Mutating a nanobody against a TIGR03792 family protein from Synechococcales

Target sequence: MAHATTGVAGAGARAEAGAFEFLRLRVPAEQRNCWLQAEAVGWGPWLERQQGFAGRELFWNARDTEGVLLIRWRRASDWHGLAETSLAEPQQRFEAEARRCLALPATADNPFALLGSAELLPQP

Starting nanobody, numbered sequentially along the chain: EVQLVESGGGVVQPGRSLRLSCAASGFTFRKYIMHWVRQAPGKGLEWIGWISNGGYTDYNPSLKSLVTISRDDSTNTLYLQMNSLRAEDTAIYYCARSFYYYHLDRIYYWGKGTLVTVSS

Predicted structure:
């Protein structure tokens, strides 16, 4: 979590100082397009409506077959303050689209296993 | 309805090993990311590590040579193995649950904790 301090330069620097939610996921090459589609249908629209959401970037690491998400939050409190119950809808939409795109049965778990996560703090 | 109940704490001698358990109920355990966190007397919370629904683990770098997190999805149980215990490992140890995709740094449910006291 980035902290506002007496030494922080200008209001613009504090507005840009925030936190990144970092996620690493197993995304096999043949599933990459479905992962992107599921993200676009499920989590993307929901994130755009959240207070403090400041954008996200999606990457695919071909060597290790990993998806990487960086989600920018203006303040760590905007991210950390989200209630778990508010996460159900975007997650359900994400999983439904993933199952549809990958032709998985309705009983299948989320196909993109989490490999790692972190809170990244911008540095000067 | 979500319940996390730790057990296995107590007084142990330095140099010994200890395994803590956390019994989970009220949710589909196999789907969720689980964490261990501890709080030493007079200190803040210290994250120990997490284990994903696929069994992938990540640990606090300062502790990774000393601890192992595992899970048994057939019994809805999370484990923490601690080795070569020292006095600084005296703490309340908490089992915790985050979501299972986005927002993993947000712990939404905590157990009551189990006290581990390492004393000679």
């Amino acid at each position: 979590m980035a902290h506002a301090t007496t030494g922080v330069a200008g209001a613009g620097a504090r507005a840009e100082a925030g936190a990144f939610e970092f996620l690493r996921l197993r995304v096999p090459a043949e599933q990459r397009n479905c992962w992107l589609q599921a993200e676009a249908v499920g989590w993307g629209p929901w994130l755009e409506r959240q207070q403090g959401f400041a954008g996200r970037e999606l990457f695919w690491n071909a060597r290790d077959t990993e998806g990487v998400l960086l989600i920018r939050w203006r303040r760590a409190s905007d991210w950390h303050g989200l209630a778990e119950t508010s996460l159900a809808e975007p997650q359900q939409r994400f999983e439904a689209e993933a199952r549809r795109c990958l032709a998985l049965p309705a009983t299948a778990d989320n196909p993109f296993a989490l490999l790692g996560s972190a809170e990244l703090l911008p540095q000067p | 309805e979500v319940q996390l109940v730790e057990s296995g704490g107590g007084v142990v001698q330095p140099g010994r090993s200890l395994r803590l358990s956390c019994a989970a109920s009220g949710f589909t355990f196999r789907k969720y990311i689980m964490h261990w966190v501890r709080q030493a007397p007079g200190k803040g919370l210290e994250w120990i590590g997490w284990i994903s629904n696929g069994g992938y683990t990540d640990y606090n770098p300062s502790l990774k040579s000393l601890v192992t997190i595992s899970r048994d999805d057939s019994t809805n149980t999370l484990y923490l193995q601690m080795n070569s215990l020292r006095a600084e490992d005296t703490a309340i140890y908490y089992c915790a649950r985050s979501f299972y995709y986005y927002h993993l740094d947000r712990i939404y449910y905590w157990g009551k904790g189990t006290l581990v006291t390492v004393s000679s």

All structures and binding outcomes described here were computed rather than measured.

The first candidate, Y102F in CDR3, had weaker predicted binding than the starting design. Tyr102 had nestled among the target's Leu23, Trp43, Leu47, Leu69 and Ile71 while hydrogen bonding to Glu39 and Arg56. With phenylalanine, the nanobody shifted and the ring lay against the target's Leu82 and Leu87 instead. Only a hydroxyl had been removed, which suggests that its hydrogen bonds held the ring in place.

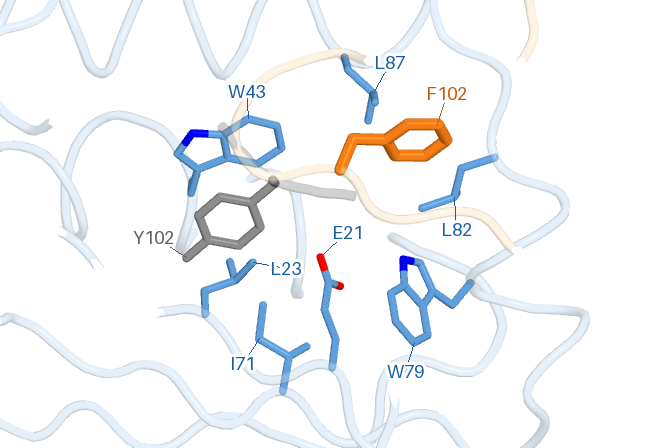
Y102F near the target's Leu23, Trp43, Leu82 and Leu87, with the old side chain gray, the new one orange and target residues blue. These views use one predicted model apiece and draw its polar contacts as dashes; the text goes by what most predictions agree on, which may be fewer bonds.

Y100D, also in CDR3, made predicted binding much weaker. Tyr100 had rested against the target's Gln91, and the mutant could not be placed reliably on the target. Losing the ring or adding a charge may have been costly in this version of the loop.

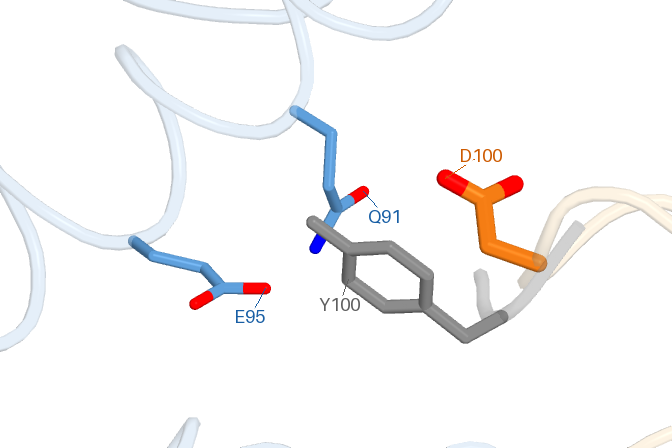
Y100D beside the target's Gln91 and Glu95.

With Y102L, predicted binding was weaker. Leucine made no lasting contact, the nanobody again shifted, and its Phe99 lost touch with the target's Trp43. Hydrophobicity alone seemed a poor substitute for tyrosine's reach and polar tip.

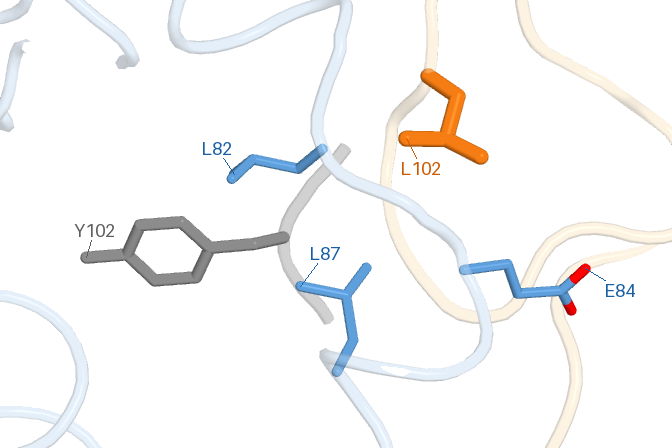
Y102L, with the old binder overlaid on the new pose, near the target's Leu82, Glu84 and Leu87.

I33A+Y100K+D105N gave far weaker predicted binding. Ile33 in CDR1 had touched the target's Leu114, while Tyr100 and Asp105 in CDR3 had touched its Gln91 and Trp79, respectively. Asparagine removed a negative charge near the target's Glu119, which might ordinarily help, but no dependable complex emerged and the loss could not be assigned to any one mutation.

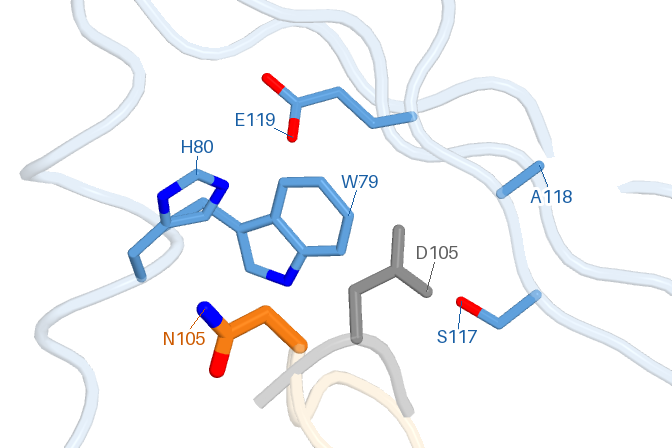
D105N with the target's Trp79, Ser117 and Glu119.

Y102H weakened predicted binding, so the starting design remained the current lead. In a shifted complex, histidine hydrogen bonded to the target's Ser117 rather than to Glu39 and Arg56. Like phenylalanine and leucine, it failed to hold tyrosine's place, suggesting that this site needs both a large ring and a hydroxyl at its far end.

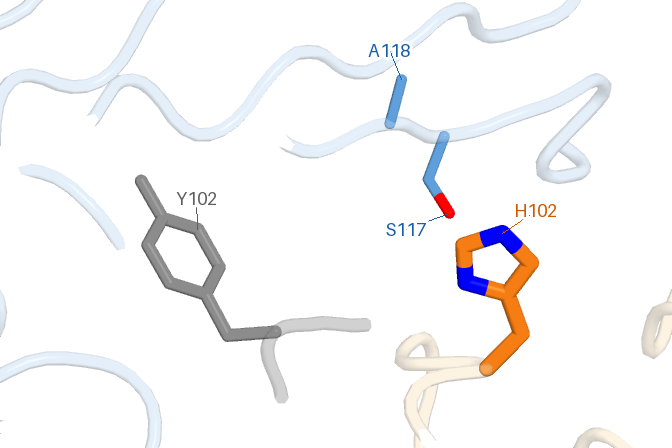
Y102H, with the old binder overlaid on the new pose, beside the target's Ser117 and Ala118.

R106I in CDR3 strengthened predicted binding and became the current lead. Arg106 had leaned on the target's His80 and hydrogen bonded to its backbone. Isoleucine gave up that bond but lay against both Trp79 and His80, and the nanobody's Asp105 gained a hydrogen bond to the target's Ser117. A compact hydrophobic group probably suited this aromatic surface better than a long, flexible, charged one.

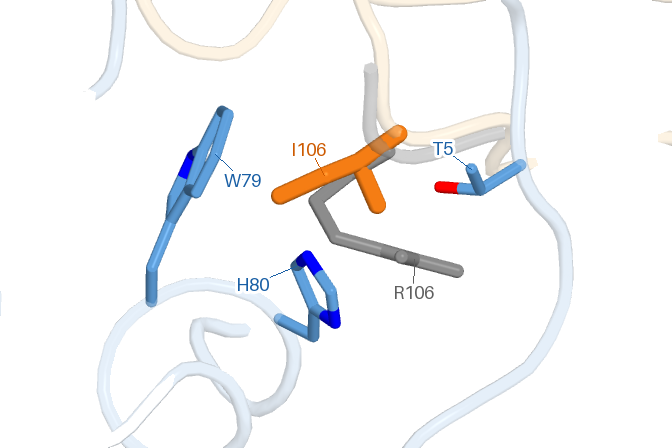
R106I beside the target's Trp79 and His80.

D105F left predicted binding about the same and was not kept. Asp105 had touched the target's His3 and Trp79 and hydrogen bonded to Ser117 and the Glu119 backbone. Phenylalanine instead lay across the target's Ser117 and Ala118, so new packing may have offset the lost polar interactions.

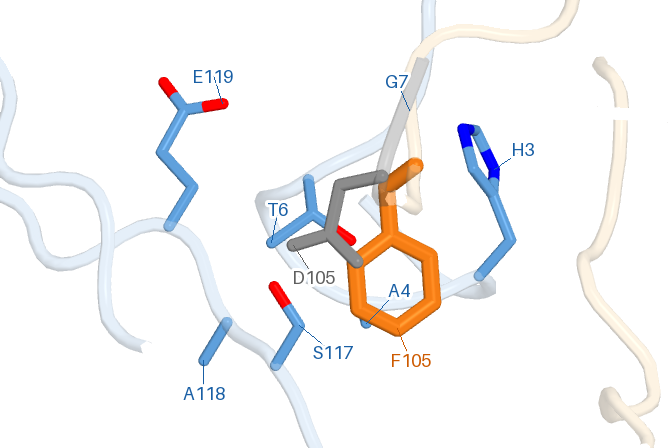
D105F among the target's His3, Ser117, Ala118 and Glu119.

After Y108M in CDR3, predicted binding was much weaker. Tyr108 had covered the target's Ala83, Glu84 and Leu87 and hydrogen bonded to the Leu82 backbone, whereas methionine touched only Glu84. A slender side chain apparently could not replace a broad ring that also offers a hydrogen bond donor.

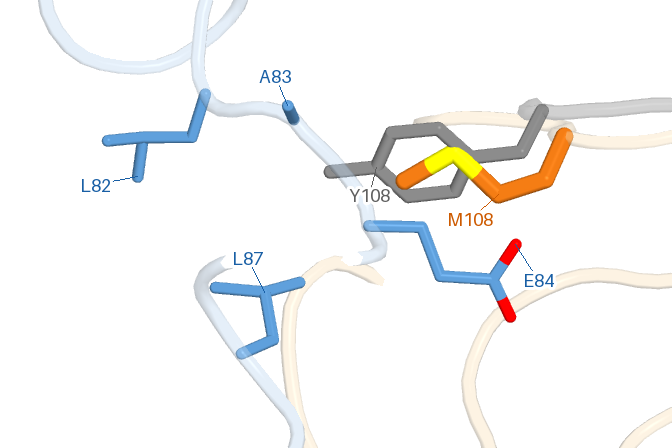
Y108M with the target's Leu82, Ala83, Glu84 and Leu87.

L104A in CDR3 gave stronger predicted binding and joined R106I in the current lead. Leu104 had pressed against the target's Leu114 and Ser117, which alanine only grazed, and the nanobody's Tyr101 and His103 also lost some packing. The contacts did not explain the gain, though a smaller residue may have eased crowding in the loop.

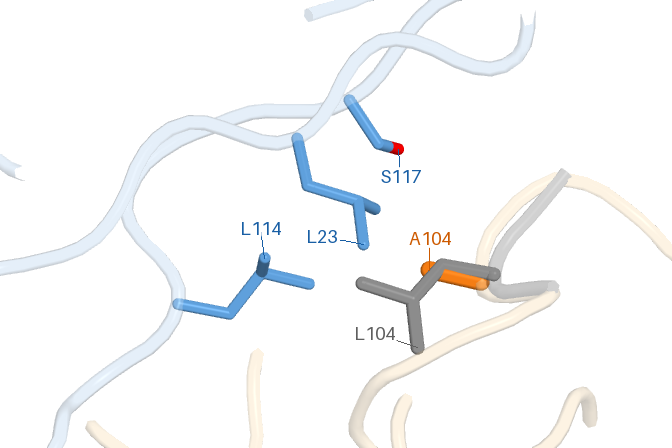
L104A near the target's Leu23, Leu114 and Ser117.

The candidate Y32H+R97I+I106Y had weaker predicted binding. Tyr32 in CDR1 had only brushed the target's Glu84, but Arg97 in CDR3 had formed a salt bridge with it, and Ile106 had sat against the target's Trp79 and His80. None of the replacements kept a steady contact. Losing the charge pair or the isoleucine packing could account for the result, but their effects were not separated.

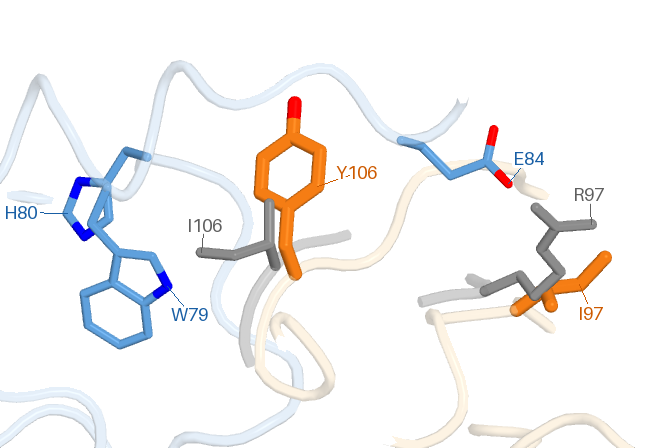
I106Y and R97I with the target's Trp79, His80 and Glu84.

D58E+Y100D+H103G made predicted binding stronger, and all three mutations entered the current lead. In CDR2, Asp58 had touched the target's Met1, while the longer glutamate reached its Gly116 and hydrogen bonded to the Ser117 backbone. Asp100 exchanged tyrosine's packing against the target's Gln91 for a hydrogen bond to Asn110, despite lying near the like-charged Glu95. Gly103 gave up histidine's bonds to the target's Glu21 and nearly all its packing against Trp79, Leu82 and Leu87.

No single mutation could be credited. Y100D alone had greatly weakened the starting design's predicted binding, so its effect seems to depend on the surrounding sequence. Perhaps the smaller residues at nanobody positions 103 and 104 let the loop settle differently.

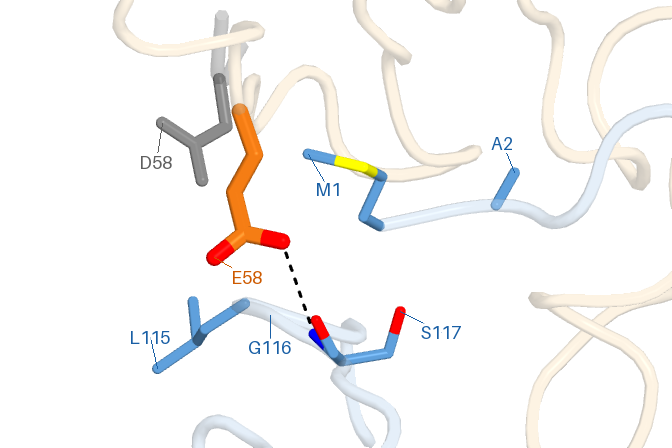
D58E near the target's Met1, Gly116 and Ser117.

With Y101L in CDR3, predicted binding became far weaker. Tyr101 had been surrounded by the target's Leu23, Leu25, Trp43, Leu69 and Phe94, with hydrogen bonds to Trp35 and Glu39. The leucine mutant yielded no trustworthy binding geometry. Like its neighbor Tyr102, this tyrosine probably served both to fill a hydrophobic space and to satisfy the polar groups within it.

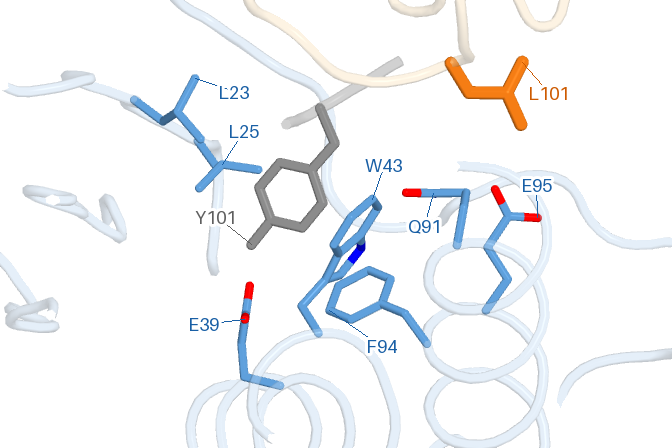
Y101L, overlaid on the earlier design's pose, among the target's Leu23, Leu25, Glu39, Trp43 and Phe94.

R30Y+Y32R+W50V led to weaker predicted binding. In CDR1, replacing Arg30 removed a salt bridge to the target's Asp109, while Arg32 formed a new one with its Glu84. In CDR2, Trp50 had spanned the target's Leu114, Leu115 and Gly116, but valine touched only Met1. The new charge pair apparently did not make up for the combined losses.

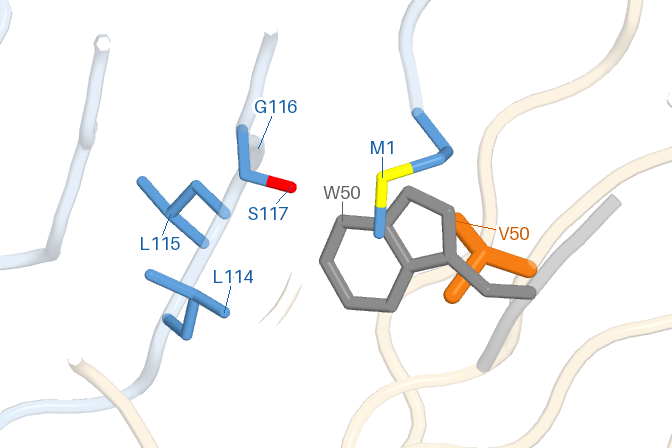
W50V with the target's Met1, Leu114, Leu115 and Gly116.

K31Y in CDR1 weakened predicted binding. Lys31 had lain against the target's Asp109, which tyrosine scarcely reached, and the nanobody's Trp47, Ser52 and Asp105 also lost contacts. A flexible, positive side chain plausibly fits better beside this acidic residue, although the modelled lysine formed no salt bridge.

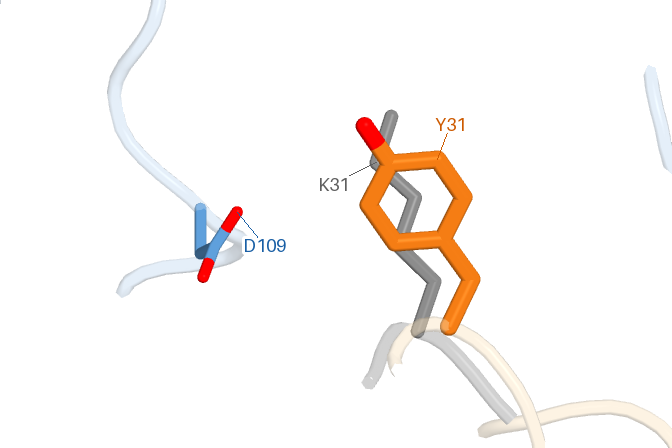
K31Y beside the target's Asp109.

Y56F in CDR2 left predicted binding essentially unchanged, and the current lead kept its tyrosine. Either ring rested against the target's Ala113 and Leu115. In contrast to nanobody position 102, the hydroxyl here appeared dispensable.

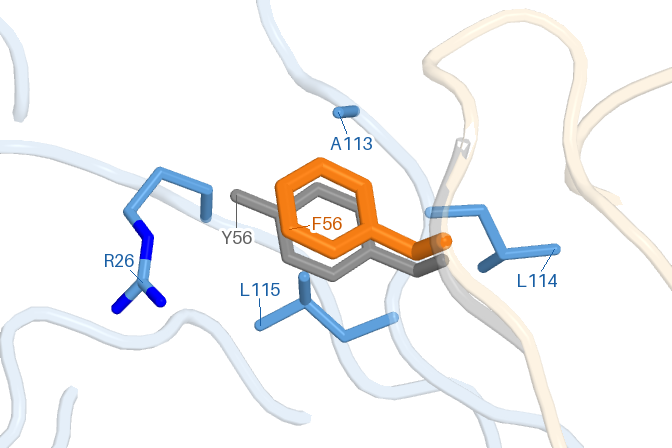
Y56F near the target's Arg26, Ala113 and Leu115.

For H35I+W50F+S52T, predicted binding was much weaker. His35 in CDR1 had touched the target's Ala2, Trp50 had covered its Leu114 to Gly116, and Ser52 in CDR2 had hydrogen bonded to the Leu114 backbone. The mutant could not be positioned with confidence. Both candidates that shrank Trp50 had lost ground, hinting that its broad ring matters, but neither changed it alone.

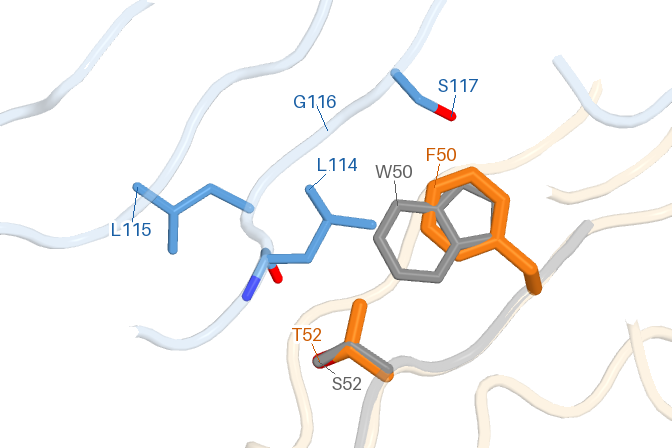
W50F and S52T, overlaid on the earlier design's pose, with the target's Leu114, Leu115, Gly116 and Ser117.

The best design carried D58E+Y100D+H103G+L104A+R106I. Its predicted binding was far stronger than the starting nanobody's, and its interface was modelled with confidence.

Final sequence: EVQLVESGGGVVQPGRSLRLSCAASGFTFRKYIMHWVRQAPGKGLEWIGWISNGGYTEYNPSLKSLVTISRDDSTNTLYLQMNSLRAEDTAIYYCARSFDYYGADIIYYWGKGTLVTVSS

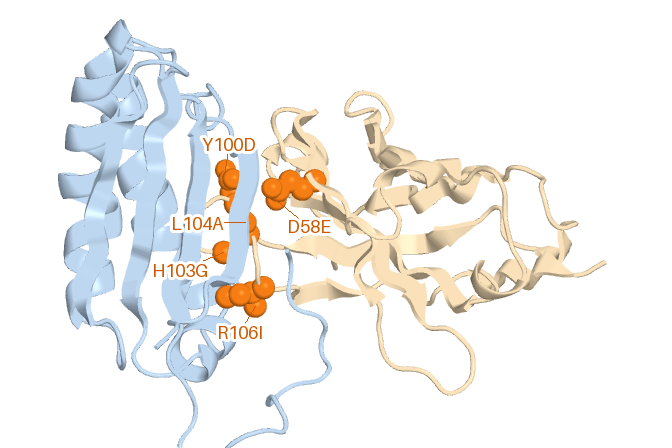
The whole final complex, with the target pale blue, the nanobody pale orange and the side chains that differ from the start as orange spheres.

Against this target, the predictions favor an interface carried by CDR3 tyrosines that both pack and hydrogen bond. The nanobody's Tyr101 and Tyr102 occupy the hydrophobic site around the target's Leu23 and Trp43 and bond to its Glu39, while Tyr108 covers the target's surface from Leu82 to Leu87. Every substitution tried at these positions weakened predicted binding. Nearby, the predictions prefer alanine to leucine at nanobody position 104, and isoleucine to arginine at 106, facing the target's Trp79 and His80. The nanobody's Glu58, Asp100 and Gly103 are supported only as a set.

Around that core, the predictions favor keeping Lys31 beside the target's Asp109. Less certainly, because they were changed only in combinations, they favor Arg30 and Arg97 opposite the target's Asp109 and Glu84, and the broad Trp50 over its Leu114 to Gly116. Nanobody positions 56 and 105 tolerate phenylalanine without gain. The changes to avoid are those that strip a ring or hydroxyl from the core tyrosines, remove the positive partners of the target's acidic residues, or introduce Asp100 into the starting loop on its own.